The starting design is a 123-residue nanobody against an immunity protein 40 domain-containing protein from Chitinophaga.

Target sequence: MKLVGFIKELDNYDWASPLCNELGEESNAEELVNNIISYLEKGKLILGWMGYFVDLRTQDPIAPHAFLTDGVWVWPSYYLYYLKMYPQYKLDNSFINYLREKNFVIGEILNEDAILNEFIEKLKN

Starting nanobody: QVKLEESGGGSVQAGGSLRLSCAASGHTISDSGMGWFRQVPGKEREGVARIIPSKGTTWYADSVRDRFTISQDNAKNTVYLQMNSLKLEDTAIYYCTLFLKIEGLPDLARLVWGQGTQVTVSS

The two are predicted to dock like this:
């Protein structure tokens, strides 16, 4: 199981990175970002609660309180928000290479329970 | 082993009403939170309404507040969503959801999903 898009200020996990470390100097290509967003929107919701993640400064809702998977990676629902909000949001090279190998097509997810259990154990540590 | 079966979806004109039902088997709904999510094709599922049966506590998304009402019938092991004053933007697939609490993770639950039922609102 691999993790992408976690921001420490939003989830407060020790292994997550602060937002400022996730911003680069160059803007991402719009077509690439659109392909990533389209892929992420097709993820399977595996864990969540009712309500929303909120912007820490404005307290406005930014994403449903949820976590999604494609069977290999797990990401928070707010990852799409930050990809849209910040054109210079750093892209994870391992994740992008993985998506390119799949031509941005999400496959059938057969190991959902195994991914969920591994993610739950990660969240508890 | 836990199954959720939705019914009551369909087509309705704007301003109309529908009542969705979700029958649970393999789990007693009074032991868990229950809710409804909806999904417009190509978008993430969003929470619509939730009920905690043991407390009767409800939550609603702002977009449906005062129009939708969630309720339960523990004898029938069934949760309902009464949808009034329906709008075009309410068109979606509606999923019944059971929230299985996870020990050690407050504010998070494992979700069990129904098959979904289509609601289509037309002008």
């Amino acid at each position: 199981m691999k993790l992408v898009g976690f921001i420490k200020e939003l989830d407060n996990y020790d292994w997550a990175s602060p937002l400022c470390n996730e911003l680069g100097e160059e803007s991402n290509a719009e077509e690439l970002v659109n392909n990533i967003i389209s892929y992420l929107e097709k993820g399977k919701l595996i864990l969540g609660w009712m309500g929303y993640f909120v912007d820490l400064r404005t307290q406005d809702p930014i994403a449903p309180h949820a976590f999604l998977t494609d069977g290999v990676w797990v990401w928070p629902s707010y990852y799409l928000y930050y990809l849209k909000m910040y054109p210079q949001y750093k892209l994870d090279n391992s994740f992008i290479n993985y998506l390119r190998e799949k031509n941005f097509v999400i496959g059938e997810i057969l190991n959902e329970d195994a991914i969920l259990n591994e993610f739950i154990e990660k969240l508890k540590n | 082993q836990v199954k959720l079966e939705e019914s009551g979806g369909g087509s309705v004109q704007a301003g109309g009403s529908l009542r969705l039902s979700c029958a649970a088997s393999g789990h007693t709904i009074s032991d868990s939170g229950m809710g409804w999510f909806r999904q417009v094709p190509g978008k993430e599922r969003e929470g619509v309404a939730r009920i905690i049966p043991s407390k009767g506590t409800t939550w609603y998304a702002d977009s449906v507040r005062d129009r939708f009402t969630i309720s339960q019938d523990n004898a029938k092991n069934t949760v309902y969503l009464q949808m009034n004053s329906l709008k075009l933007e309410d068109t979606a697939i509606y999923y019944c959801t059971l929230f299985l609490k996870i020990e050690g993770l407050p504010d998070l639950a494992r979700l069990v999903w129904g098959q979904g039922t289509q609601v289509t609102v037309s002008s």

All structures and effects here come from comparing computed predictions, and none is measured. Numbering runs sequentially along each chain, not by an antibody scheme.

The nanobody sits mainly on its CDR3. Its Ala109 makes a backbone-to-backbone hydrogen bond with Gly48 in a target strand, flanked by binder Leu108 and Leu111. Binder Ile102, Leu105 and Arg110 lean on a helical stretch of the target, while Phe37, Arg50, Trp59 and Phe99 gather around the target loop bearing Trp49 and Met50.

## Variant 1

In p.Phe99Asp/p.Asp107Thr/p.Arg110Lys, the outgoing Phe99 rests on target Trp49 and Met50, Asp107 grazes Trp49, and Arg110 meets target Leu116 and forms a salt bridge with Asp113. The mutant should bind far less avidly than the starting design, which remains the working design. No reliable pose emerges. Placing a charge against nonpolar side chains is a plausible cause, though no mutation is isolated.

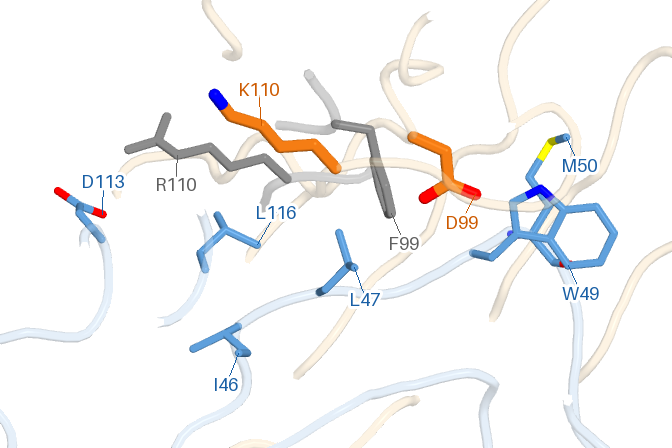
Binder p.Arg110Lys and p.Phe99Asp near target Trp49, Met50, Asp113 and Leu116, with old side chains gray, new ones orange and target residues blue. Throughout, dashed lines are the polar contacts of just the one model drawn; the text follows the consensus of the predictions, so the two can differ.

## Variant 2

With p.Asp107Glu/p.Leu108Ile/p.Arg110Asn, Asp107 and Arg110 change alongside Leu108, which lies against target Leu47, Gly48 and Phe67. Were the binder to take these on, the predicted result would be a large loss of binding, so they are dropped. The binder cannot be placed with confidence. Asparagine cannot keep a salt bridge, and branched isoleucine may fit the strand poorly.

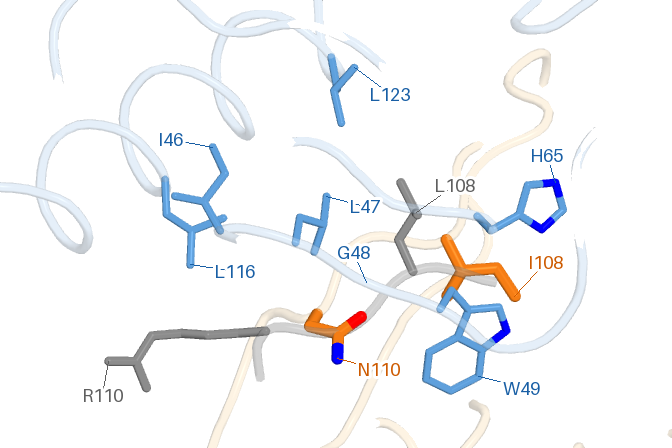
Binder p.Leu108Ile and p.Arg110Asn near target Leu47, Gly48 and Leu116.

## Variant 3

The pair p.Ile102Met/p.Arg110Pro replaces Ile102, which touches target Ile120, and the salt-bridging arginine. Carrying both, the binder is probably far weaker than the working design, which stays. Its pose is uncertain. Every variant so far removes Arg110, suggesting that it matters, but always with other mutations.

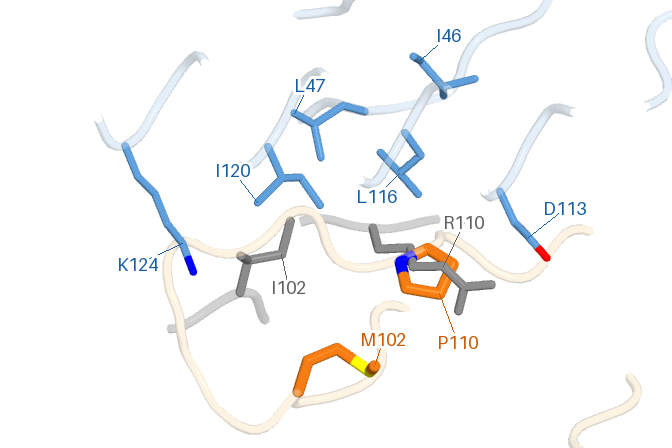
Binder p.Ile102Met and p.Arg110Pro, laid onto the earlier pose, near target Asp113, Leu116 and Ile120.

## Variant 4

Before p.Ile102Val/p.Asp107Asn/p.Leu111Pro, Ile102 meets target Ile120, Asp107 skims Trp49, and Leu111 covers target Leu45, Leu47 and Gly48. The combination seems not to matter for predicted binding and is not kept.

Val102 retains its partner, Asn107 makes only glancing contacts, and Pro111 sits on target Leu45 and Ile46. The pose shifts, and target Met50 trades binder Phe37, Trp59 and Phe99 for Ile52. Gains and losses may cancel.

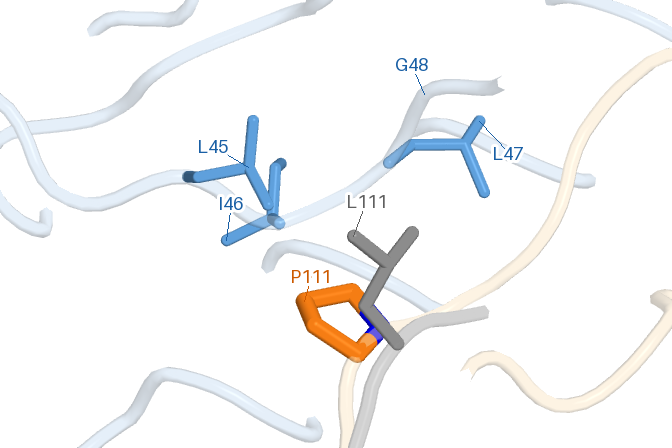
Binder p.Leu111Pro beside target Leu45, Ile46, Leu47 and Gly48.

## Variant 5

Consider p.Ala109Gly/p.Leu111Pro, where Ala109 bonds to target Gly48 and touches Trp49, and Leu111 lies along the target strand. The pair tends to improve modelled binding and becomes the working design.

Gly109 keeps the backbone bond but gives up Trp49, and Pro111 rests on target Ile46. In the shifted pose, target Met50 again exchanges binder Phe37 and Trp59 for Ile52, and binder Phe99 reaches Gly48. Since proline also appears in the neutral variant 4, glycine may be the difference, perhaps letting CDR3 settle against the strand.

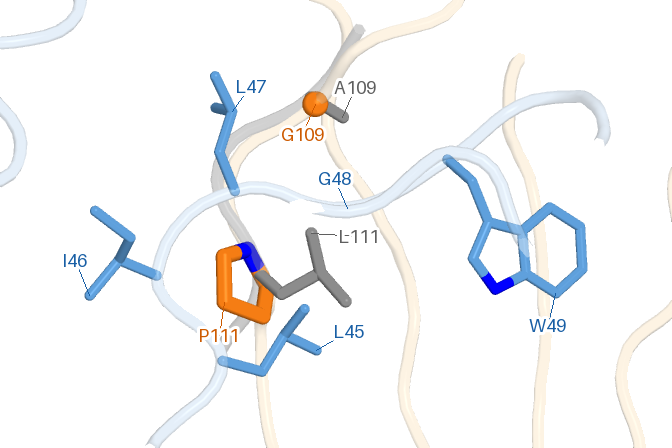
Binder p.Leu111Pro and p.Ala109Gly along target Leu45 through Trp49.

## Variant 6

In p.Met34Val/p.Gly109Ala, Met34 of CDR1 has no lasting target contact, while Gly109 holds the bond to target Gly48. This mutant should bind less avidly than the working design and is set aside.

Val34 stays off the target and the bond survives, but binder Phe99 loses target Gly48 and binder Leu108 loses target His65. Even a methyl group at 109 seems to disturb nearby packing, although Val34 could contribute.

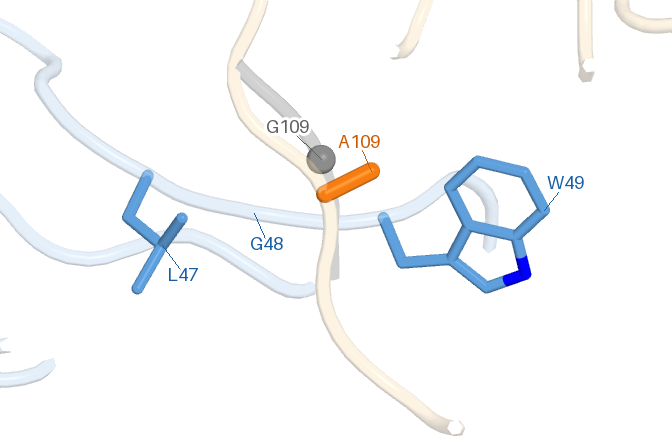
Binder p.Gly109Ala beside target Leu47, Gly48 and Trp49.

## Variant 7

Here p.Met34Val/p.Phe99Trp pairs the same CDR1 mutation with one at Phe99, which now spans target Leu45, Gly48 and Trp49. Were the binder to adopt both, little change in binding would be expected, and the working design stands.

Trp99 keeps those partners, so a larger aromatic ring appears to fit. Binder Leu108 again loses target His65, making Ala109 a likelier explanation for variant 6 than that loss or Val34.

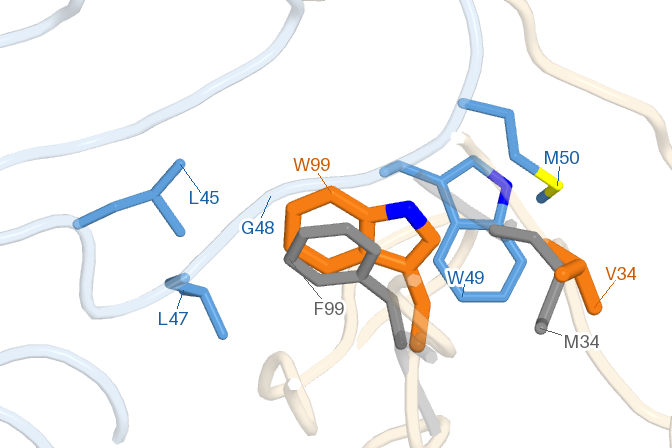
Binder p.Phe99Trp and p.Met34Val, shown with target Leu45, Gly48 and Trp49.

## Variant 8

The mutations p.Leu105Phe/p.Gly109Leu enlarge Leu105, nestled against target Ile120, Leu123 and Lys124, and the glycine bonded to target Gly48. Carrying them, the binder is probably much weaker, and neither is kept. No dependable pose is found. Leucine at 109 may force the paired backbones apart, though phenylalanine could also crowd the helix.

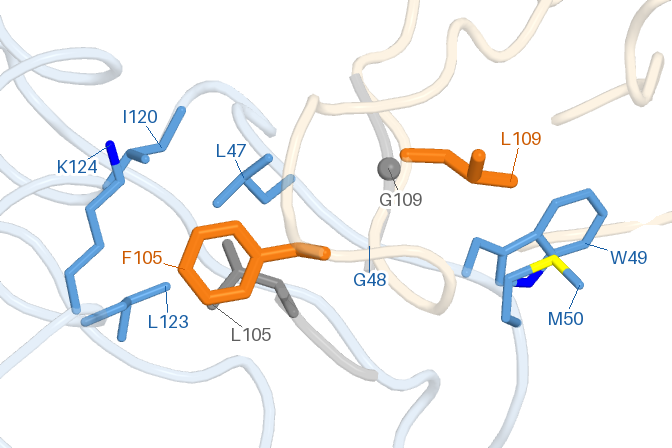
Binder p.Leu105Phe and p.Gly109Leu near target Gly48, Ile120, Leu123 and Lys124.

## Variant 9

With p.Arg50Gln/p.Leu105Val, the same helix-facing leucine changes together with Arg50, currently against target Pro64. The pair seems to make little difference to predicted binding and is not carried forward. Gln50 touches target Met50, and Val105 keeps target Leu123 and Lys124 but not Ile120. A smaller aliphatic side chain at 105 appears tolerable.

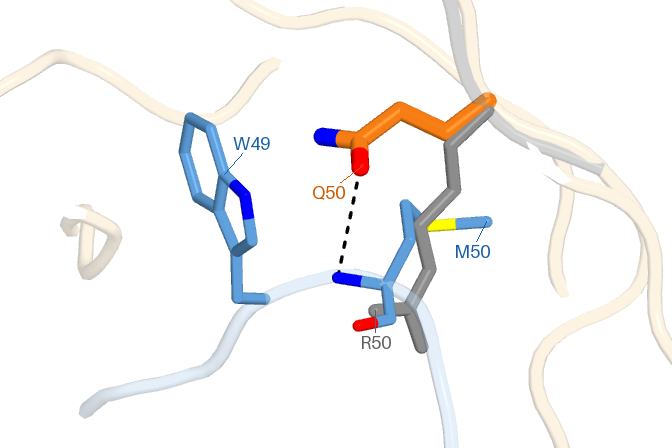
Binder p.Arg50Gln near target Trp49 and Met50, with the old binder laid onto the new pose.

## Variant 10

Take p.Ile102Leu/p.Asp107Phe/p.Gly109Arg: Ile102 contacts target Ile120, Asp107 brushes target Trp49 and His65, and Gly109 pairs with Gly48. The set tends to worsen modelled binding sharply and is discarded. No convincing pose remains to inspect, but trouble from a bulky arginine would fit the alanine and leucine results at 109.

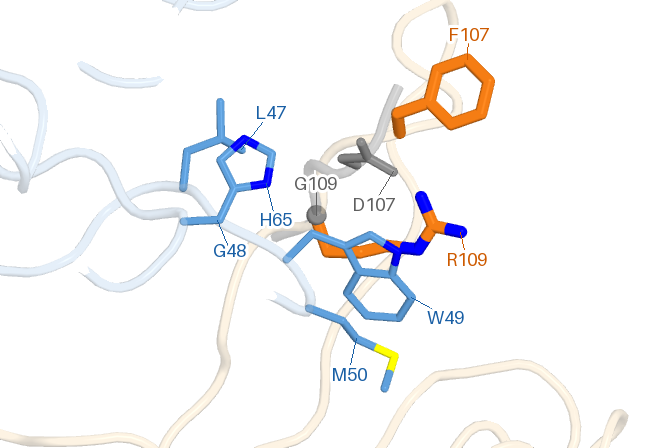
Binder p.Gly109Arg and p.Asp107Phe near target Gly48, Trp49 and His65.

## Variant 11

In p.Gly33Val/p.Ile52Leu/p.Phe99Tyr, Gly33 scarcely reaches target Trp49 and Met50, Ile52 rests on Met50, and Phe99 covers target Leu45, Gly48 and Trp49. The mutant should bind more avidly and becomes the working design.

Val33 now presses on Trp49 and Met50, Leu52 and Tyr99 keep their predecessors' partners, and binder Thr57 joins in at Met50. Fuller nonpolar cover of this loop is the likely gain, though no single mutation can be credited.

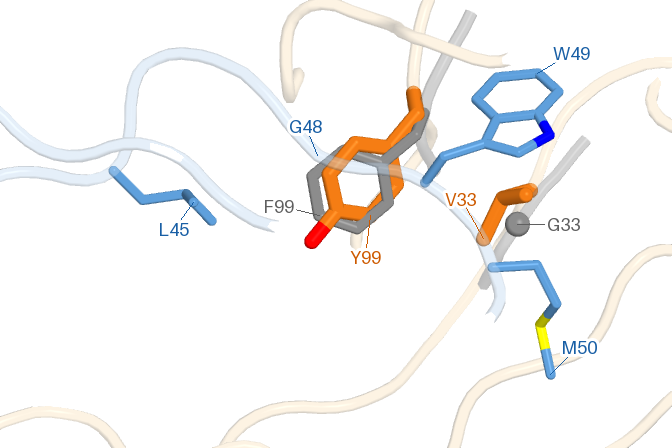
Binder p.Phe99Tyr and p.Gly33Val with target Leu45, Gly48, Trp49 and Met50.

## Variant 12

Before p.Arg50Ser/p.Ile102Thr, Arg50 hydrogen-bonds to the backbone of target Trp49 and touches Met50, while Ile102 bridges target Leu47 and Ile120. Were the binder to take on both, a large loss of binding is predicted, so the working design holds.

Ser50 only grazes Met50 and Thr102 loses Leu47, although binder Trp59 gains target Tyr52. The missing bond and a more polar residue at 102 may both cost. When variant 9 tolerates glutamine at 50, the arginine is not yet making this bond.

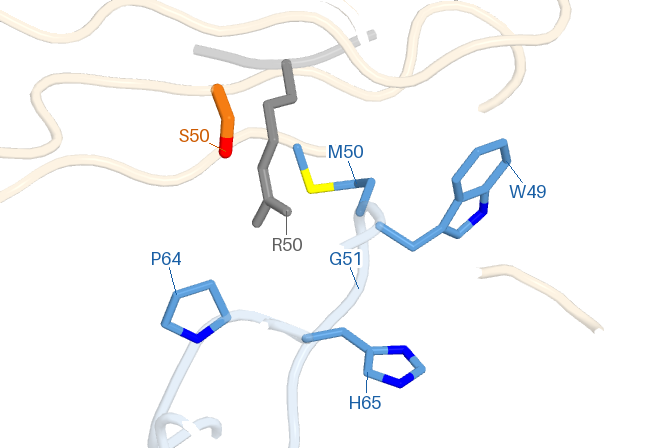
Binder p.Arg50Ser near target Trp49, Met50 and Pro64.

## Variant 13

The pair p.Asp31Gln/p.Leu108Pro alters Asp31, at the fringe of target Trp49, and Leu108, seated among target Leu47, Gly48, His65 and Phe67. With these, the binder is probably far weaker, and they are rejected. Its placement is unresolved. Proline may both sacrifice leucine's packing and distort the backbone beside binder Gly109.

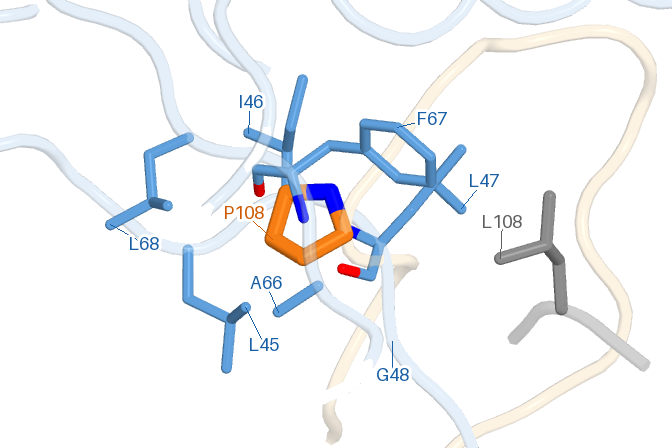
Binder p.Leu108Pro, laid onto the earlier pose, near target Leu47, Gly48 and Phe67.

## Variant 14

In p.Ile51Phe/p.Lys101Phe/p.Leu108Gln, that same leucine changes along with Ile51, which hardly meets target Met50, and Lys101, which lies on target Trp49. The set seems to hurt predicted binding badly and is dropped. Again no pose is trustworthy. A polar amide probably suits leucine's largely hydrophobic seat poorly, but either phenylalanine could also interfere.

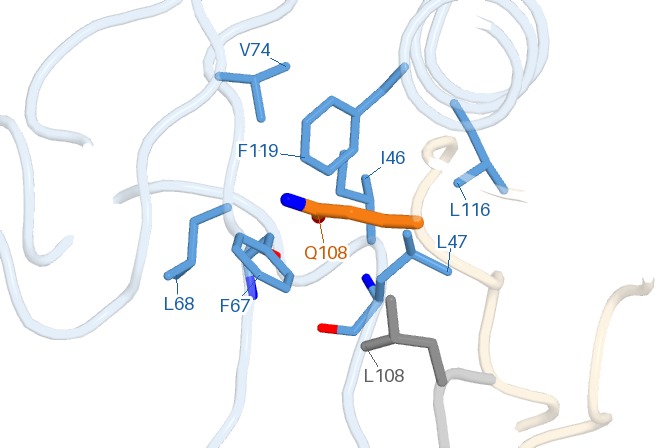
Binder p.Leu108Gln, laid onto the earlier pose, near target Leu47, Phe67 and Phe119.

## Variant 15

Consider p.Met34Val/p.Asp107Asn, with Met34 still lacking a stable target contact and Asp107 now resting on target Trp49. The pair tends to improve computed binding and enters the working design.

Val34 stays off the target and Asn107 remains on Trp49. Elsewhere, binder Trp59 gains packing and a hydrogen bond with target Tyr52, while binder Arg50 releases Met50. The mutated residues' own contacts do not explain the gain, and both have appeared in neutral variants, so the effect may be indirect and depend on context.

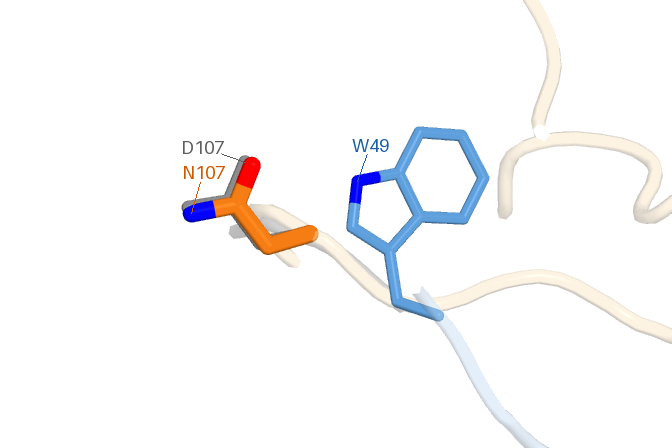
Binder p.Asp107Asn beside target Trp49.

## Variant 16

The mutations p.Val33Phe/p.Trp59Met replace Val33, on target Trp49 and Met50, and Trp59, bonded to target Tyr52. This mutant should bind far less avidly than the working design and is not kept.

Phe33 retains both partners. Met59 touches target Met50, Gly51 and Tyr52 without the hydrogen bond. Binder Leu108 gains target Gly48, and binder Trp113 leaves target Leu45. The lost bond, crowding at 33, or both may be responsible.

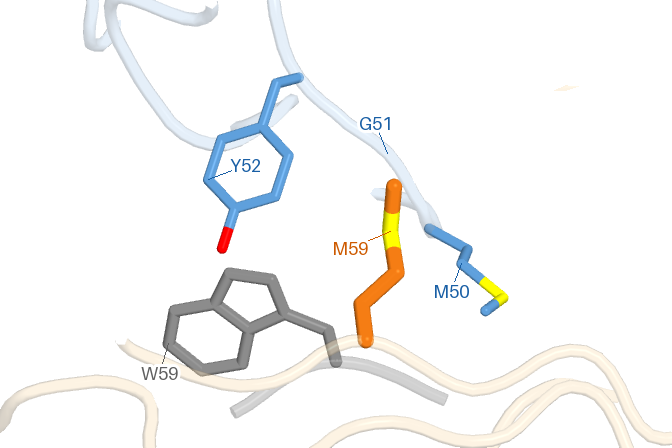
Binder p.Trp59Met near target Met50, Gly51 and Tyr52.

## The final design

The best design overall is variant 15, which carries p.Gly33Val/p.Met34Val/p.Ile52Leu/p.Phe99Tyr/p.Asp107Asn/p.Ala109Gly/p.Leu111Pro. It is predicted to bind far better than the start, with moderate confidence in the modelled interface.

Final sequence: QVKLEESGGGSVQAGGSLRLSCAASGHTISDSVVGWFRQVPGKEREGVARILPSKGTTWYADSVRDRFTISQDNAKNTVYLQMNSLKLEDTAIYYCTLYLKIEGLPNLGRPVWGQGTQVTVSS

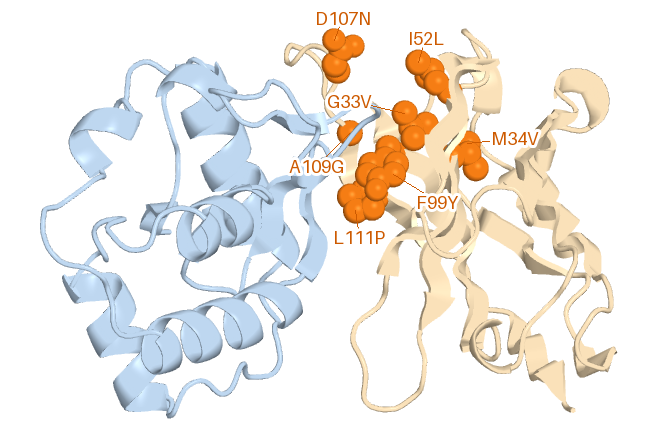
The whole final complex, with the target pale blue, the binder pale orange and side chains that differ from the start as orange spheres.

The predictions favor a CDR3 that pairs its backbone with target Gly48, using glycine at 109 between leucine at 108 and a compact nonpolar residue such as proline at 111. Against the target helix, they favor aliphatic side chains at binder 102 and 105, where valine appears tolerated. Binder Arg110 seems worth retaining, although it ends up touching target Leu116 without its original salt bridge.

Around target Trp49 and Met50, the favored binder has an aromatic ring at 99, modest hydrophobic side chains at 33 and 52, and asparagine at 107, accompanied by valine at 34 outside the interface. Binder Arg50 and Trp59 add hydrogen bonds to the target's Trp49 backbone and Tyr52.

The predictions argue against any side chain at binder 109, replacing Leu108 or Arg110, a charge at 99, small polar residues at 50 and 102 together, and added bulk at 33 combined with loss of Trp59. Each warning is an inference from mutations made in combination.